Designing a nanobody against a halobacterial output domain

The surface this nanobody covers is a helical face with loops on either side, where exposed hydrophobic side chains sit among many acidic ones. It belongs to a halobacterial output domain-containing protein from Halogeometricum. All structures and binding effects here come from computation, not experiment.

Target sequence: MSNDTTTADSNAVPTNEPPRERLLHEIVSRVAEANDCGVFDLRPVSEVVDPEALEALLIASNTTMTVTFAYEGGLVRVSEAGVEFEFELD

Starting nanobody: QVKLEESGGGLVQAGGSLRLSCAASGRDIKYWEMGWFRQTPGKERELVAAILGDGGSTHYADSVKGRFTISRDNAKSTVYLQMNSLKPEDTAVYYCAARALVDSTNYWGPGTQVTVSS

Structure prediction before any mutation:
Amino acid sequence: MSNDTTTADSNAVPTNEPPRERLLHEIVSRVAEANDCGVFDLRPVSEVVDPEALEALLIASNTTMTVTFAYEGGLVRVSEAGVEFEFELD
Amino acid sequence: QVKLEESGGGLVQAGGSLRLSCAASGRDIKYWEMGWFRQTPGKERELVAAILGDGGSTHYADSVKGRFTISRDNAKSTVYLQMNSLKPEDTAVYYCAARALVDSTNYWGPGTQVTVSS
Repeated sequence: MSNDTTTADSNAVPTNEPPRERLLHEIVSRVAEANDCGVFDLRPVSEVVDPEALEALLIASNTTMTVTFAYEGGLVRVSEAGVEFEFELD
Repeated sequence: QVKLEESGGGLVQAGGSLRLSCAASGRDIKYWEMGWFRQTPGKERELVAAILGDGGSTHYADSVKGRFTISRDNAKSTVYLQMNSLKPEDTAVYYCAARALVDSTNYWGPGTQVTVSS
């Protein structure tokens, strides 16, 4: 029965990791992969964007939001659909 | 504040294996970025392996891919580095590192010596 649409919170499948941490980890993972490096090689993401503000806009918001910010030589784009990273053009 | 203590280093013959452990105390490191670095005299520390968050994503230096495996046991607040097929070039002091994503400070252990003889 719990296969009904209330499993919309199935995308909130129980995990021990808070949503803010999961979002930040997805960002740094995608950027590190694009730069072919480890996450410790990146500037700390908290020095680039306020994690609490990002969470408030994307996770707690009642409307569709897209946030774009510069990080590690490119642009990070975050929305409910996920995280994208593209190197900036000259 | 976080205290990191490495163990498991030592002398091993080429082709052998070692398992390093890094025990964390003082703070819950469950969602932290954890990694292993190594340093030889006269060189900068280099990243060996990293594991992100609740054990999801891992990254390895090209020189160790396929031979080393990073893992974590959050119940024991411990991170491991399984080192197989060791080479003399792997000789170094190995350091455990930790960072919470909301903290710009990296925490380091005192290091453990790994020596691989030919």

Numbering runs sequentially along each chain rather than by an antibody scheme. A script picks the mutations, all in the binder, and each design is built on and compared with the best so far, the incumbent.

The first design changes K to E at position 30 and S to Y at position 104. Its binding is predicted to trail that of the starting nanobody. K30 in CDR1 has no steady contact, while S104 in CDR3 rests against target P44 and E47. The variant cannot be placed reliably, so the cause is unclear.

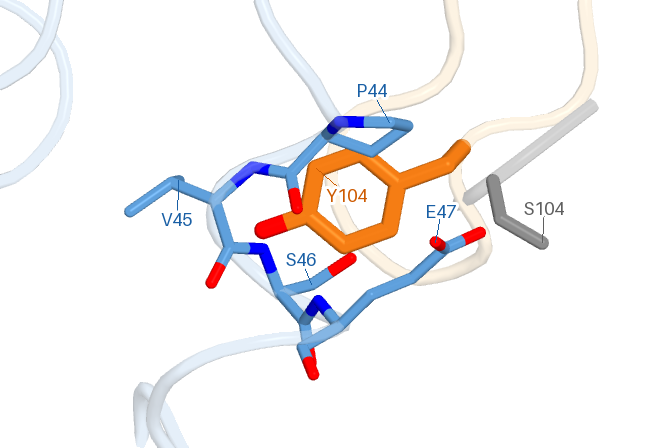
S to Y at 104, overlaid on the earlier pose near target P44 and E47, with the old side chain gray, the new one orange and the target blue. Throughout, dashed lines are the polar contacts of just the one model drawn; a bond that most other predictions lack is treated as absent in the text.

The short version for Y to H at position 31 with R to L at position 99: worse predicted binding. Y31 in CDR1 lies along the target's N16 to P18 loop and hydrogen bonds to its backbone. R99 in CDR3 bonds to the backbone of target V39 and leans on F40. No dependable pose emerges, but leucine cannot make that side-chain bond, and histidine offers a smaller ring.

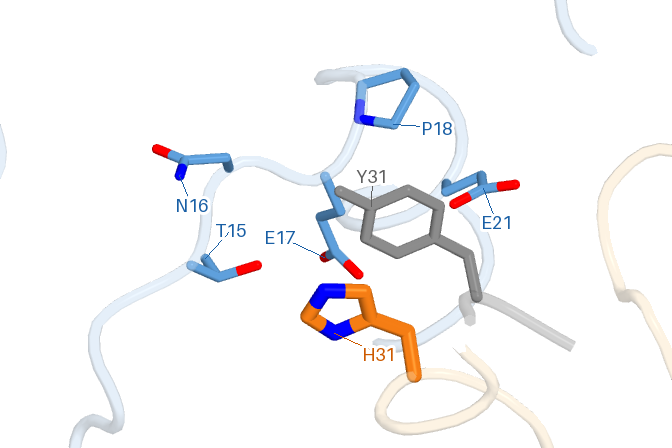
Y to H at 31, beside target N16, E17 and P18.

L to I at position 101 and V to D at position 102: likely a better binder than the incumbent, by prediction. In CDR3, L101 touches target L24 and H25, and isoleucine extends that to E21 and V28. V102 only grazes the target, whereas aspartate forms a salt bridge with R20 and meets P51, despite the like charge of E21 nearby. Either change could explain the gain, and both are carried forward.

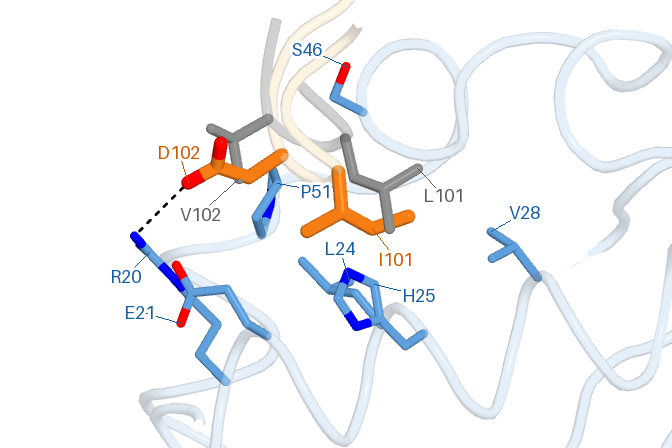
L to I at 101 and V to D at 102, with target R20, E21, L24, H25 and V28.

With L to F at position 52 and R to H at position 99, predicted binding falls below the incumbent's. L52 in CDR2 sits against target H25, and R99 spans V39, F40 and P44. The new pose is uncertain. A rigid ring may fit poorly at 52, or histidine may lack arginine's reach.

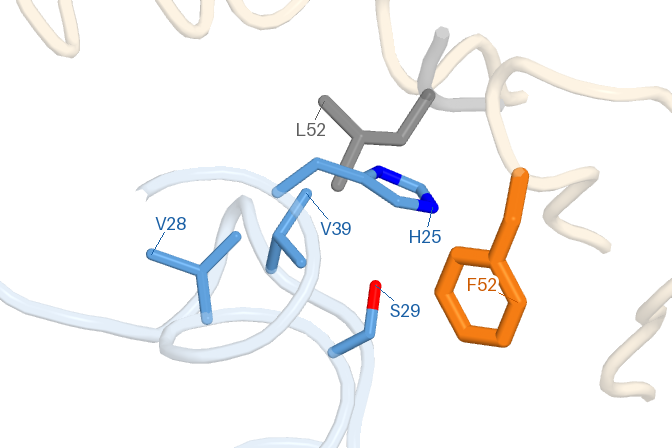
L to F at 52, near target H25, V28, S29 and V39.

For G to S at position 56 with S to Y at position 104, the forecast is weaker binding. G56 in CDR2 has no lasting contact, while S104 touches target P44 and E47 and bonds to S46 through its backbone. Without a trustworthy pose, neither mutation can be singled out.

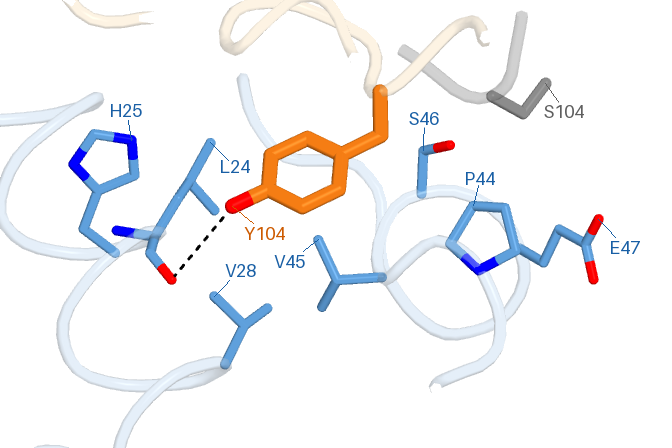
S to Y at 104, near target P44, S46 and E47.

Y to N at position 31 and S to W at position 104: a far poorer predicted binder than the incumbent. Asparagine removes the ring lying on target N16 to P18, and tryptophan puts a very large group where serine meets P44. Both are plausible costs, though the variant has no settled placement.

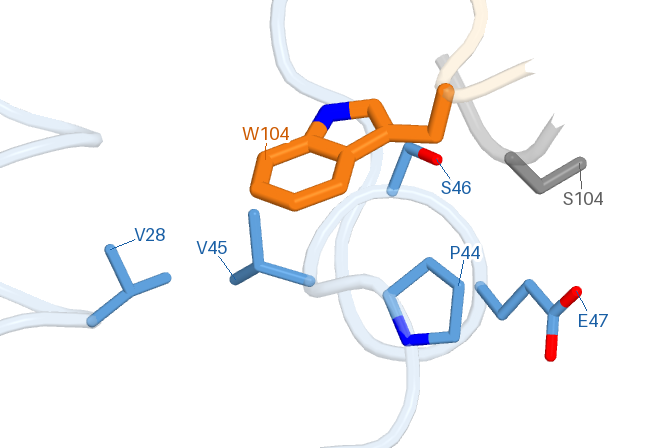
S to W at 104, overlaid on the earlier pose near target P44 and E47.

Binding by the design with Y to A at position 31 and L to S at position 52 is expected to lag the incumbent's. Both mutations shrink side chains that touch the target, at the N16 to P18 loop and at H25 respectively. Lost packing is a reasonable guess, with no firm pose to confirm it.

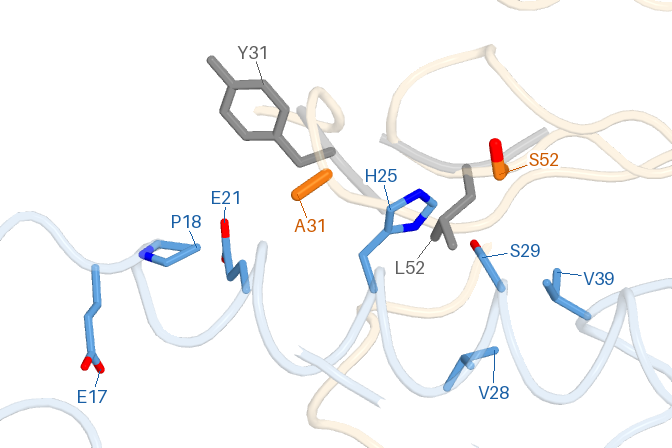
Y to A at 31 and L to S at 52, near target E17, P18 and H25.

In brief, S to E at position 57 with D to G at position 102 gives worse computed binding. S57 in CDR2 hydrogen bonds to target S29, and glutamate brings negative charge toward an acidic surface. Glycine cannot keep D102's salt bridge to R20. The pose is again unresolved, so these remain suspicions.

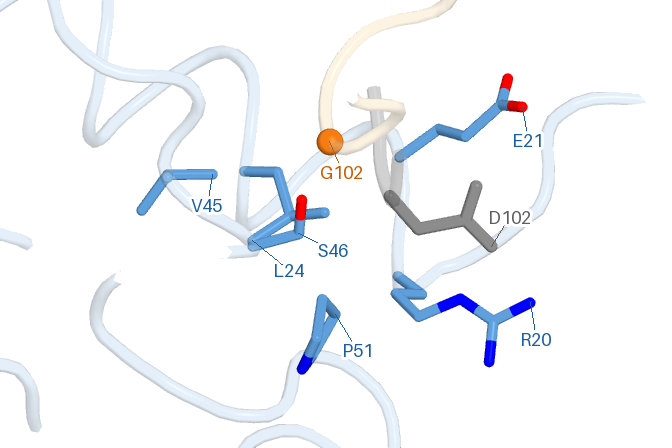
D to G at 102, near target R20, E21 and P51.

E to M at position 33 and S to I at position 57: a far better predicted binder than the incumbent. In CDR1, methionine lies on target V39 and F40 just as glutamate does, but probably suits that greasy patch better because it is uncharged. Isoleucine trades the hydrogen bond to S29 for packing along H25, E26 and S29. Binder H59 shifts from target C37 and G38 to bond with S29, and binder D54 gains a backbone bond to E17. The two mutations share the credit and join the incumbent.

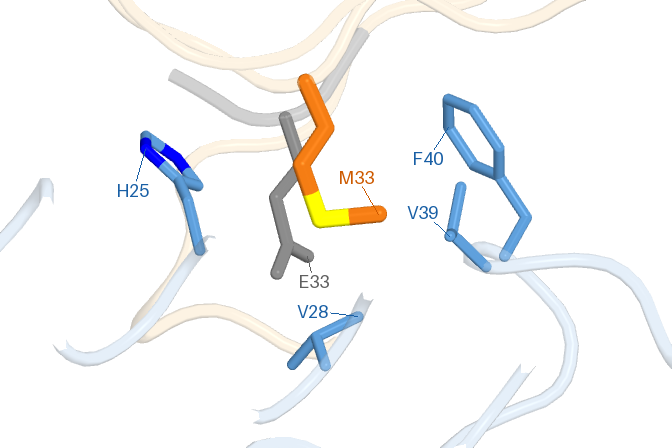
E to M at 33, with target V39 and F40.

With A to P at position 98 and S to D at position 104, modelled binding drops far below the incumbent's. A98 in CDR3 only brushes target F40, and S104 rests on P44. No convincing pose appears. Proline could distort the base of the loop, or aspartate could be repelled by target E47.

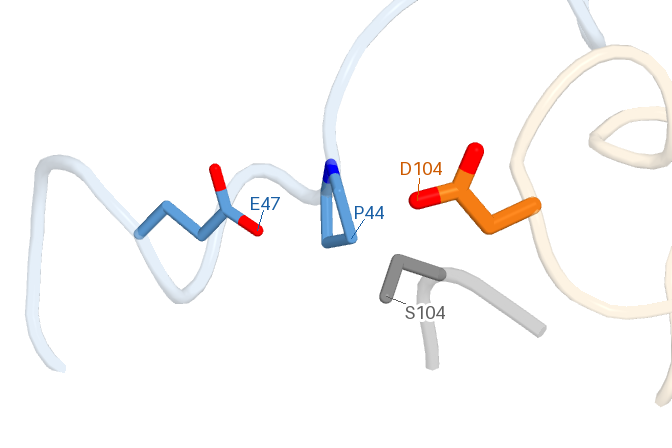
S to D at 104, overlaid on the earlier pose near target P44 and E47.

The short version for D to H at position 102 with S to Y at position 104: likely no change in predicted binding. Histidine loses the R20 salt bridge and makes only glancing contacts. Tyrosine keeps target P44 and adds packing and a hydrogen bond with E47, perhaps offsetting the loss. So position 104 can hold a large ring in some settings. The incumbent stays.

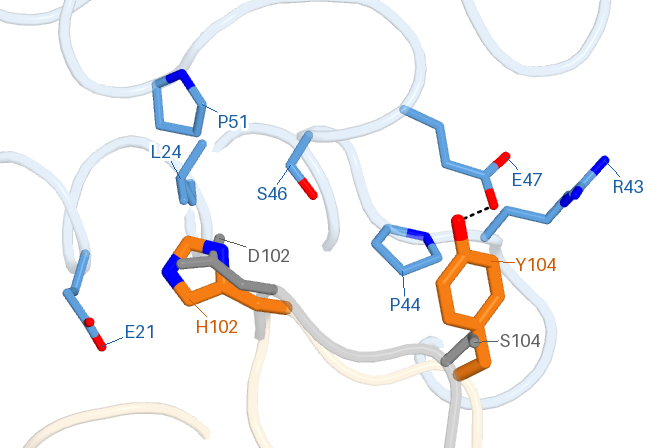
D to H at 102 and S to Y at 104, with target E21, P44, E47 and P51.

Y to N at position 31 and D to M at position 103: expected to bind less well than the incumbent. Asparagine keeps a bond to the target N16 backbone and touches E17, but gives up P18 and the bonds to E17 and H25. Position 103 in CDR3 hardly reaches P44 either way, and binder D102 loses its salt bridge. Thinner coverage of the loop probably contributes.

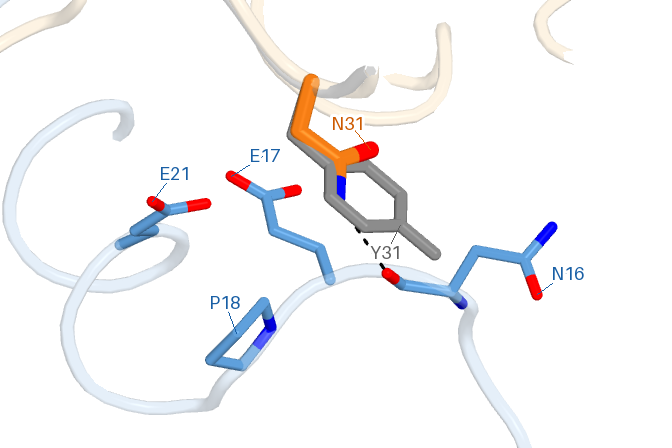
Y to N at 31, beside target N16, E17 and P18.

Predicted binding with L to V at position 52 and D to S at position 54 trails the incumbent's. Valine still meets target H25 and V39. Serine, also in CDR2, swaps a hydrogen bond to T15 for one to E17 and removes a like-charge pairing. That looks harmless, so the cost may lie nearby: binder I57 leaves H25, and H59 moves from S29 back to C37.

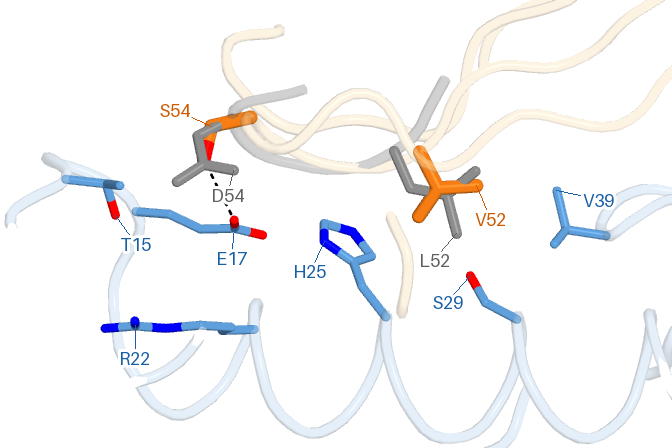
L to V at 52 and D to S at 54, with target T15, E17, H25 and V39.

For G to S at position 56 with N to I at position 106, the prediction is better binding. Serine only skims target T6 and T7. At the end of CDR3, isoleucine settles against F40, which asparagine hardly touches, although binder I57 loses contact with S29. Extra hydrophobic cover on F40 is the likelier explanation, but the mutations are not tested apart. Both are kept.

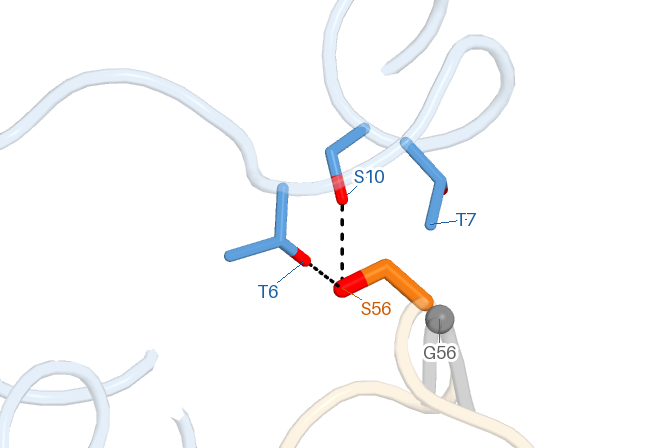
G to S at 56, near target T6, T7 and S10.

L to T at position 52 and G to E at position 53: a much poorer predicted binder than the incumbent. Threonine loses leucine's packing on target H25 and V39. The new CDR2 glutamate bonds to H25 but sits close to the like-charged E17. Binder M33 and framework L47 also come off F40, so repulsion and looser packing may both count.

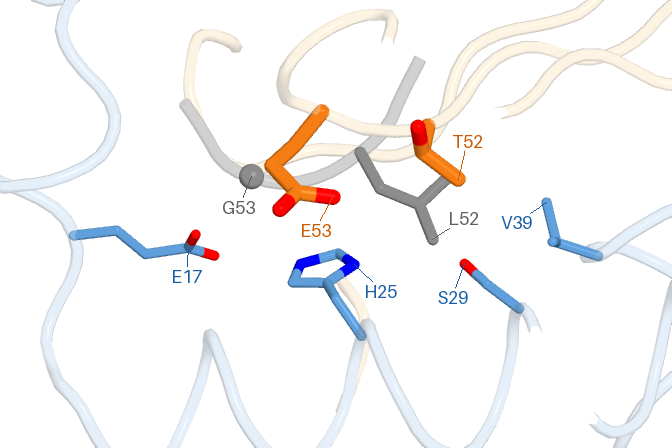
L to T at 52 and G to E at 53, with target E17, H25 and V39.

With K to E at position 30 and T to R at position 105, computed binding resembles the incumbent's. Neither the CDR1 nor the CDR3 position holds a contact before or after, which probably explains the indifference to charge. Neither mutation is kept.

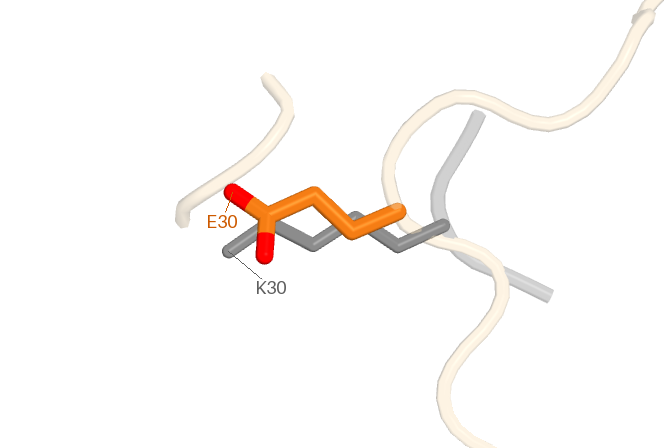
K to E at 30, with no target residue close enough to draw.

The best design overall carries M33, S56, I57, I101, D102 and I106. It is predicted to bind far better than the start, with a confidently modelled interface.

Final sequence: QVKLEESGGGLVQAGGSLRLSCAASGRDIKYWMMGWFRQTPGKERELVAAILGDGSITHYADSVKGRFTISRDNAKSTVYLQMNSLKPEDTAVYYCAARAIDDSTIYWGPGTQVTVSS

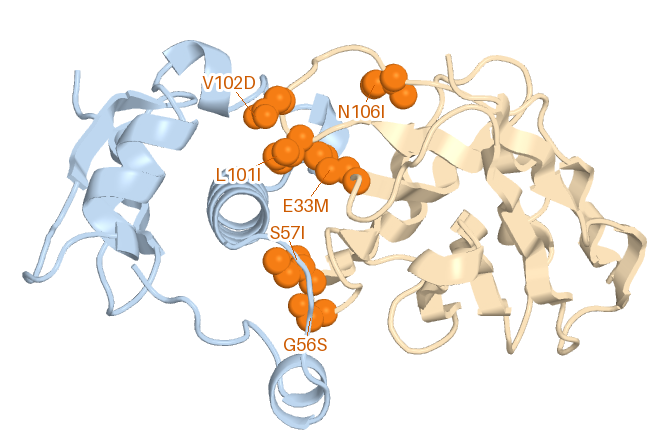
The final complex, with the target pale blue, the binder pale orange and the changed side chains as orange spheres.

The predictions favor hydrophobic cover around target F40, supplied by binder M33, F37, L47, A97 and I106, together with R99, which also bonds to the target backbone. Along the helix containing target H25, they favor aliphatic side chains at binder positions 52, 57 and 101, with H59 bonding to S29. Binder Y31 suits the target's N16 to P18 loop, and binder D54 and D102 pair with target R22 and R20.

They disfavor every design that replaces Y31, L52 or R99, although each comes with a second mutation. Position 104 depends on context, and serine is the conservative choice. Avoid adding acids at 53, 57 or 104, near the target's glutamates, and place negative charge where a target arginine can meet it.